A phenylalanine sits among the small nonpolar side chains of a helical stretch of the target, an LpdD-like chaperone-like domain-containing protein from a Thorarchaeota archaeon. Further along lies a cluster of arginines, so the site offers both a hydrophobic surface and a positively charged one.

Target sequence: MKLEREYRSRKITLEARWIGDDFATTIYGGDAAHIGGVSIATVSESKHRGVPTVSVSTVSVPGHKEFVLSAPLAERICRRTHCTVTLMLGVHFDDATSGDIDAVSSLLEDLVSEMLSKMPTKNG

Starting 63-residue minibinder: ENDLIENMKKIVKGFEEEYKKKAYKFLDELAKRGFDDDDDLDKAQREFTKFIFKHLPDFDHIF

Predicted structure:
């Protein structure tokens, strides 16, 4: 699966694929696409009641802060799909303003939402 | 239960010490809200990231 958005005349790309039963997603783009962070999320048994829980682990490239978004987005994908998922996030815009950060963050949310809408769900 | 809040606390654990107290305080307040469905959880995630970008200077250049 490949989804795209445009912001400030630059492309932001989501690519996703099945790795067996697991789901690998990468989001990258802007003025300089890169690897900022990678989060992995998986369903596990609750420590207390055997209710499924989502566990997230994240590794960041030093100095990059995309983990603030890759971790909660990986949790969301895992929670809504019940798949083990990875999410790599690496988006950069030169001279980004607070308005740019808000807009790009909303755009990443929209990319993930569109991806989830195209994934099979049971009655849901 | 608030698995989402626990995962957000893991994110805060990776912050520099000077930002942890303010971020944990925000999460304690967020946890007082009830979360009924996945849309509530997603909204809480958006509020958390918006709080970080607005109130924690180290994150104003995330992109």
């Amino acid at each position: 699966m490949k989804l795209e958005r445009e912001y400030r005349s630059r492309k932001i790309t989501l690519e996703a694929r099945w790795i067996g039963d697991d789901f690998a997603t990468t989001i990258y783009g802007g003025d300089a696409a890169h690897i900022g962070g990678v989060s992995i999320a998986t369903v596990s048994e609750s420590k207390h009641r055997g209710v499924p829980t989502v566990s997230v682990s994240t590794v960041s490239v030093p100095g990059h802060k995309e983990f603030v978004l890759s971790a909660p987005l990986a949790e969301r994908i895992c929670r809504r799909t019940h798949c083990t998922v990875t999410l790599m996030l690496g988006v950069h815009f030169d001279d980004a303003t607070s308005g740019d950060i808000d807009a790009v963050s909303s755009l990443l949310e929209d990319l993930v939402s569109e991806m989830l809408s195209k994934m099979p769900t049971k009655n849901g | 239960e608030n698995d989402l809040i626990e995962n957000m606390k893991k994110i805060v654990k990776g912050f520099e010490e000077e930002y942890k107290k303010k971020a944990y305080k925000f999460l304690d307040e967020l946890a007082k809200r009830g979360f009924d469905d996945d849309d509530d959880l997603d909204k809480a995630q958006r509020e958390f990231t918006k709080f970080i970008f607005k109130h924690l200077p180290d994150f104003d250049h995330i992109f």

All structures and binding effects described here were computed, and none was measured.

In the starting model, the binder's first helix ran past target Thr53, Val56 and Phe67. Its third helix stretched from target Arg76, Arg79 and Arg80 to Val68 and Leu69, and its C-terminal loop reached target Lys65 and the nonpolar patch around Ile101.

## Mutant 1: D3P

With D3P, the binder's predicted affinity fell. Proline touched target Thr53 just as binder Asp3 had. Elsewhere, binder Gln45 lost its hydrogen bond to target Arg76, while binder Asp38 and Asp58 gained contacts. These shifts offer no clear explanation, though proline may have constrained the start of the helix.

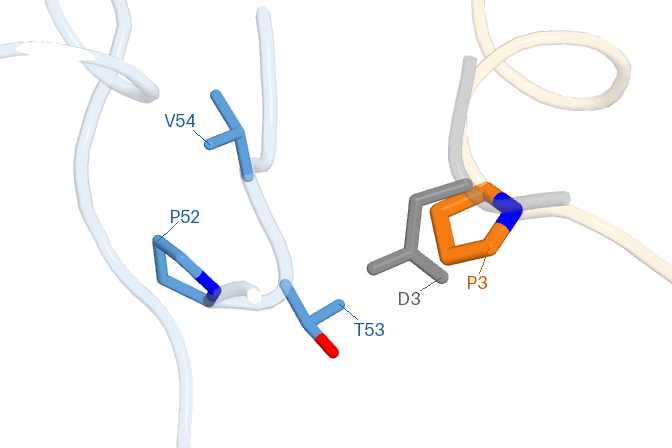
D3P beside target Pro52, Thr53 and Val54, with the old side chain gray, the new one orange and target residues blue. The close-ups each come from a single predicted structure, whose polar contacts are dashed; the discussion ignores those that don't recur across predictions.

## Mutant 2: F63L

F63L produced weaker predicted binding. Binder Phe63 had nestled against target Leu69, Val91, Ile101, Val104 and Leu108, whereas the mutant could not be placed reliably. Leucine was probably too small to cover this broad hydrophobic patch.

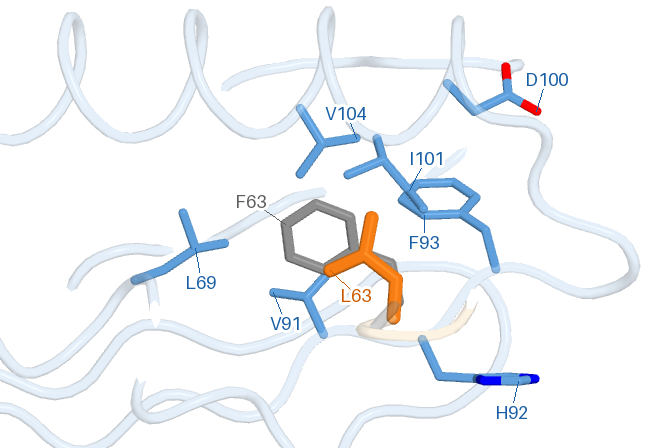
F63L among target residues including Leu69, Val91, Ile101 and Val104.

## Mutant 3: D38R

In the D38R mutant, the binder's modelled hold was far weaker. Binder Asp38 had formed a salt bridge with target Arg79 and a backbone hydrogen bond to Arg80. No dependable binding arrangement emerged with arginine, plausibly because it brought positive charge to an already positive surface.

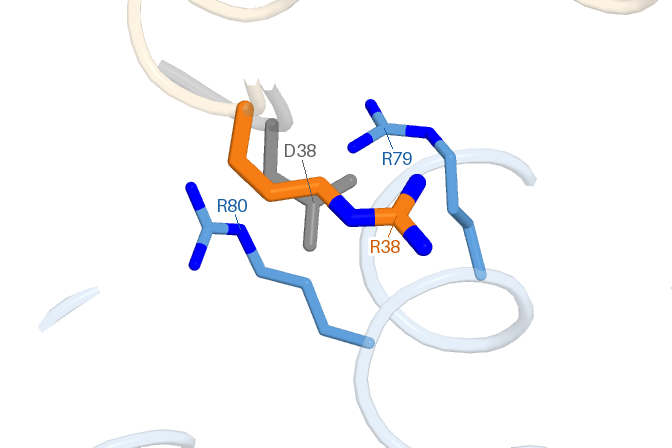
D38R, superimposed on the earlier design's pose, beside target Arg79 and Arg80.

## Mutant 4: F53Q+I62M

With F53Q+I62M, computed affinity dropped sharply. Binder Phe53 had rested on target Val68, Leu69 and Ile101, and binder Ile62 on target Lys65, Glu66, Leu69 and Ile101. The mutant's position was uncertain. Polar glutamine may have suited this largely nonpolar surface poorly, but its effect cannot be separated from that of the flexible methionine.

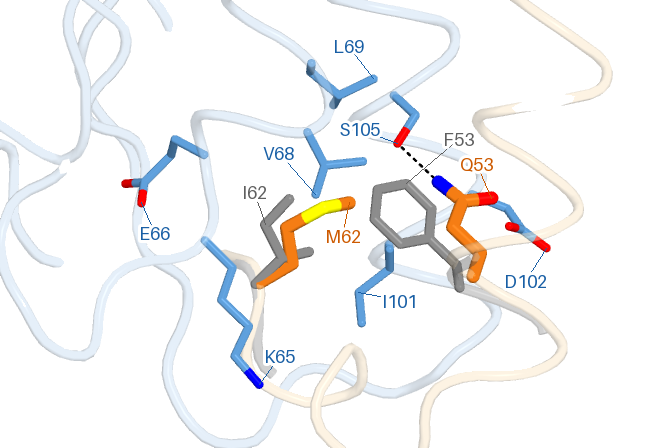
F53Q+I62M near target Lys65, Glu66, Val68, Leu69 and Ile101.

## Mutant 5: T49V

T49V produced tighter predicted binding and became the running best. Binder Thr49 had touched target Val68 and Leu69, while valine touched only Leu69. Valine resembles threonine with a methyl in place of the hydroxyl, so the benefit may have come from removing a polar group from nonpolar surroundings.

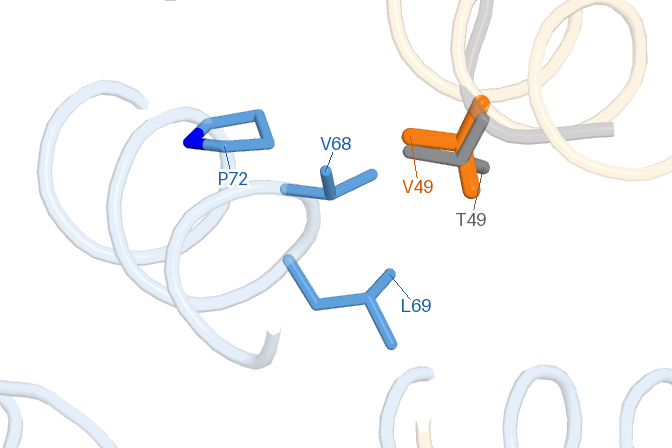
T49V beside target Val68, Leu69 and Pro72.

## Mutant 6: D39K

In the D39K mutant, the predicted hold was weaker than in the running best. Binder Asp39 had paired with target Arg80, but lysine found no lasting partner. Binder Asp38 picked up a salt bridge to that arginine, apparently too little to offset the charge reversal.

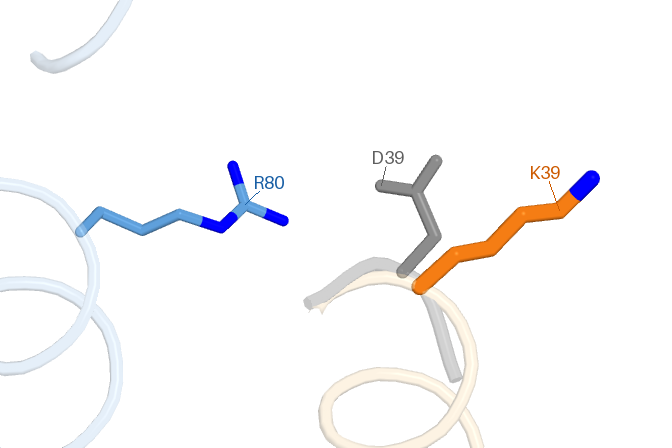
D39K beside target Arg80.

## Mutant 7: L4F+D42S

With L4F+D42S, modelled affinity fell steeply. Binder Leu4 had leaned on target Glu75, and binder Asp42 had formed salt bridges with target Arg76, Arg79 and Arg80. The mutant gave no trustworthy complex. Losing that central carboxylate is the likelier cause, although the bulkier Phe4 could have contributed.

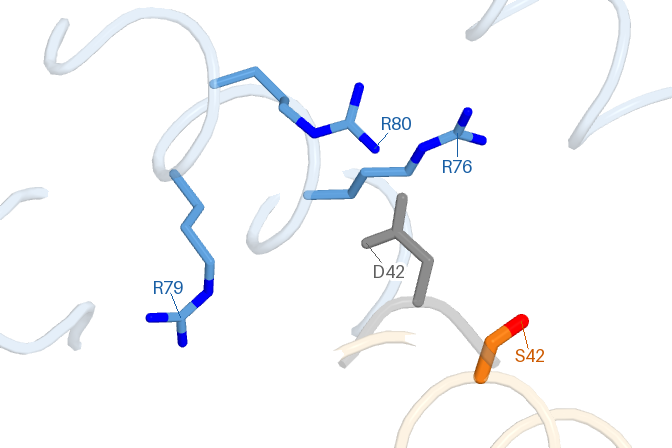
The D42S mutation of L4F+D42S, with target Arg76, Arg79 and Arg80.

## Mutant 8: G14M+F53L

G14M+F53L gave tighter computed binding, and both mutations joined T49V in the running best. Binder Gly14 had made no stable contact, whereas methionine reached target Thr58 and Phe67. Binder Leu53 retained target Ile101 but gave up the ring's contacts with Val68 and Leu69.

Binder Asn7 also gained a hydrogen bond to the backbone of target Val56, while binder Arg46 lost its salt bridge to target Glu109. Methionine's added packing is an attractive explanation, but neither mutation was tested alone.

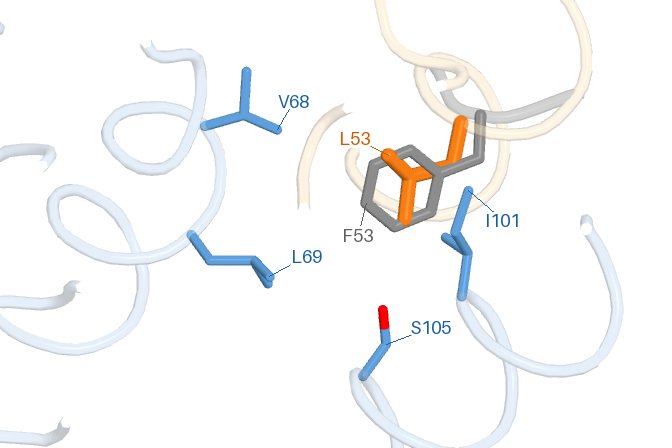
The F53L mutation of G14M+F53L, with target Val68, Leu69, Ile101 and Ser105.

## Mutant 9: I11F+D38Q

In the I11F+D38Q mutant, the expected hold was much weaker. Binder Ile11 had touched target Phe67, and the new ring also reached Val68 and Ala71, but binder Asn7 lost its contacts with target Val56. Binder Gln38 made a hydrogen bond to target Arg79 in place of a salt bridge. Crowding by the ring, the missing charge, or both could account for the loss.

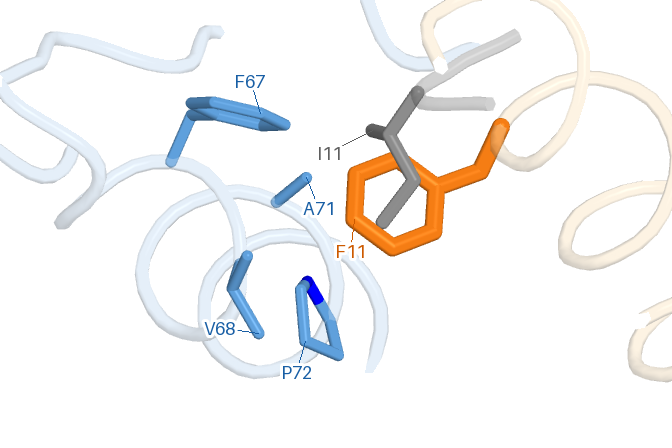
The I11F mutation of I11F+D38Q, with target Phe67, Val68, Ala71 and Pro72.

## Mutant 10: N2H

With N2H, predicted affinity rose, and the mutation was carried forward. Neither asparagine nor histidine at this position, just before the binder's first helix, made a persistent contact with the target, so the contacts leave the gain unexplained.

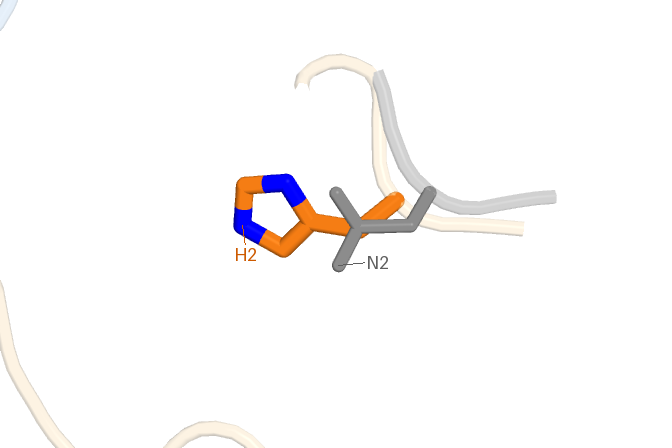
N2H, with no target residue near enough to be drawn.

## Mutant 11: I52V

I52V left computed binding about the same and was not kept. Both side chains touched target Val68 from the binder's third helix, suggesting that isoleucine's extra carbon added little.

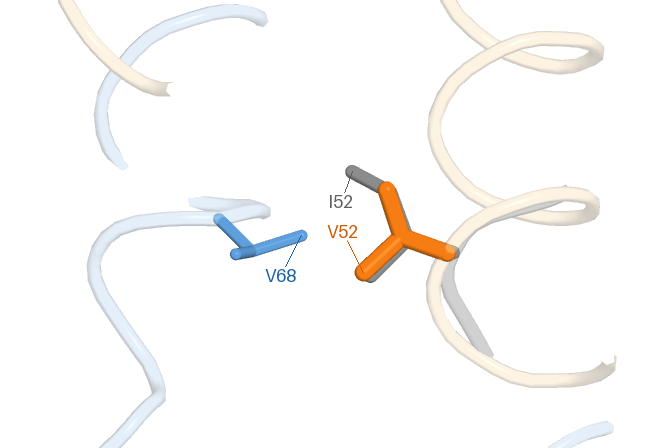
I52V beside target Val68.

## Mutant 12: L41E

In the L41E mutant, the modelled hold was far weaker. Binder Leu41 had lain against target Arg79, and the mutant had no reliable placement. Arginine has a hydrocarbon stem as well as a charged tip, and leucine may have supplied packing that glutamate could not replace. Neighbouring binder aspartates may also have repelled the new acid.

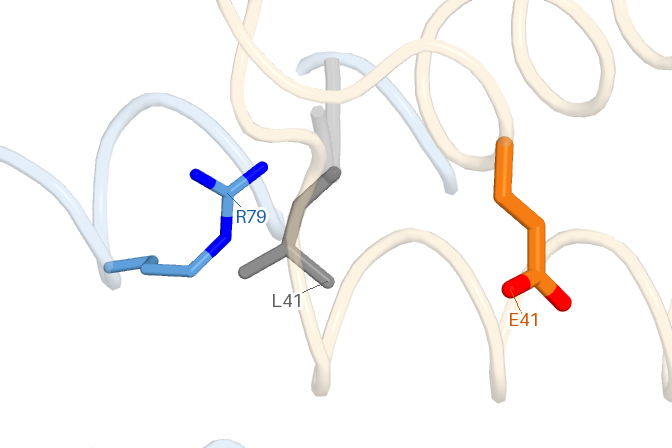
L41E, superimposed on the earlier design's pose, beside target Arg79.

## Mutant 13: Q45N

With Q45N, predicted affinity stayed roughly where it was, and the running best kept glutamine. Binder Gln45 had hydrogen-bonded to target Glu75, Arg76 and the backbone of Pro72. The shorter asparagine kept only the Glu75 bond, though it still touched Pro72. The lost bonds may have mattered little, or new contacts, including a salt bridge from binder Asp3 to target Arg49, may have compensated.

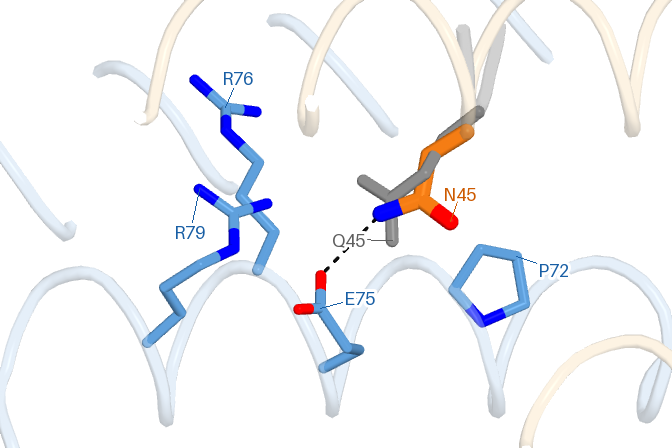
Q45N with target Pro72, Glu75, Arg76 and Arg79.

## Mutant 14: D58A+D60R

D58A+D60R produced weaker predicted binding. Binder Asp58 had formed a salt bridge with target Lys65, which alanine only grazed. Binder residue 60 hardly reached target Ile101 as either aspartate or arginine. The lost salt bridge is the simplest reading, although D58A was not tried alone.

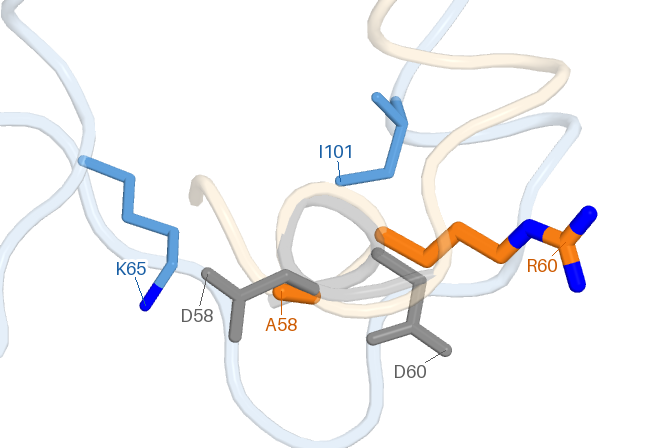
D58A+D60R with target Lys65 and Ile101.

## Mutant 15: L41E+D60R

In the L41E+D60R mutant, the computed hold was weaker. Binder Glu41 lay against target Arg79, as leucine had, and added a salt bridge. Binder Asp3 also paired with that arginine, but binder Asp38 lost its own bridge to it, so the acids may have competed. The decline was milder than with L41E alone, which the marginal contact of binder Arg60 with target Ile101 does not explain.

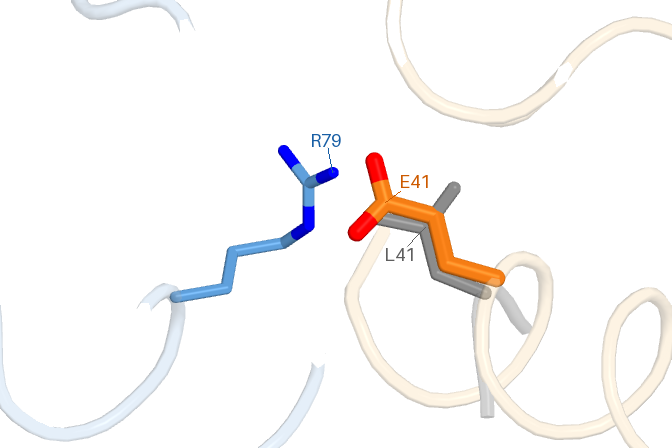
The L41E mutation of L41E+D60R, beside target Arg79.

## Mutant 16: F63Y

With F63Y, modelled affinity was essentially unchanged, and the mutation was not adopted. Tyrosine kept most of the contacts of binder Phe63 and added a hydrogen bond to target Ser105, but lost touch with Leu69. Taken with F63L, this suggests that the aromatic ring mattered and the hydroxyl brought no net benefit.

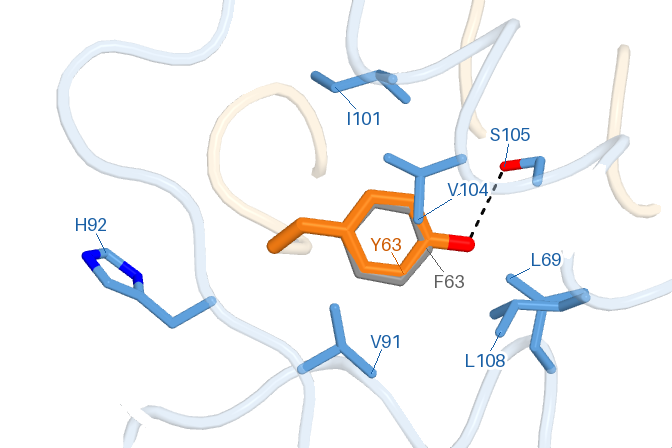
F63Y among target residues including Leu69, Val91, Ile101, Ser105 and Leu108.

## Mutant 17: F59W

F59W produced much weaker predicted binding. Binder Phe59 had rested on target Lys65 and Val68, and tryptophan reached Phe67 as well. However, binder Ile11 and Phe15 both lost contact with target Val68, and binder Asp58 lost its salt bridge to target Lys65. The larger ring probably displaced its neighbours.

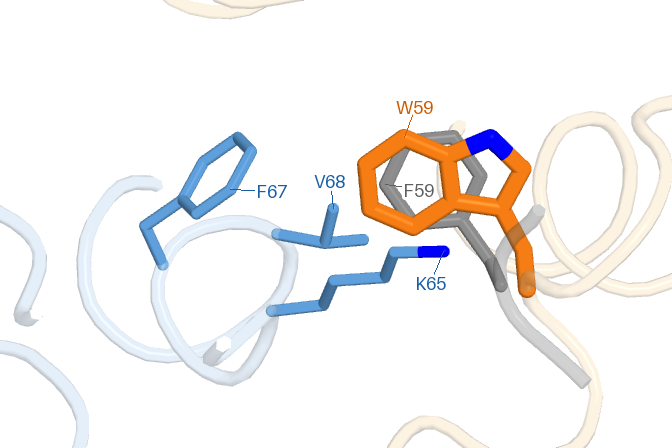
F59W with target Lys65, Phe67 and Val68.

## The final design and what the predictions favor

The best design carried N2H+G14M+T49V+F53L. It was predicted to bind far better than the start, with a confidently modelled interface.

Final sequence: EHDLIENMKKIVKMFEEEYKKKAYKFLDELAKRGFDDDDDLDKAQREFVKFILKHLPDFDHIF

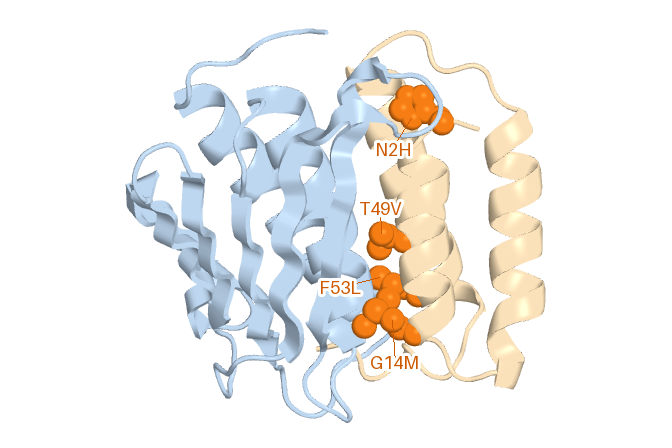
The whole final complex, with the target pale blue, the binder pale orange and side chains that differ from the start as orange spheres.

Opposite target Arg76, Arg79 and Arg80, the predictions favor aspartates at binder positions 38, 39 and probably 42, with leucine at 41. Either glutamine or asparagine at binder position 45 can hydrogen-bond to target Glu75.

Around target Phe67, Val68, Leu69 and Ile101, they favor nonpolar binder side chains of fitting size: valine at 49, isoleucine or valine at 52, phenylalanine at 59, and phenylalanine or tyrosine at 63. Binder Met14 and Leu53 are supported as a pair. The case for binder Ile11, Ile62 and Asp58, the last facing target Lys65, rests on double mutants, and binder His2 is favored for no visible reason.

The predictions argue against positive charge facing the target's arginines, and against proline at binder position 3, glutamate at 41, tryptophan at 59 and leucine at 63. A new contact is best judged alongside the neighbouring contacts it costs.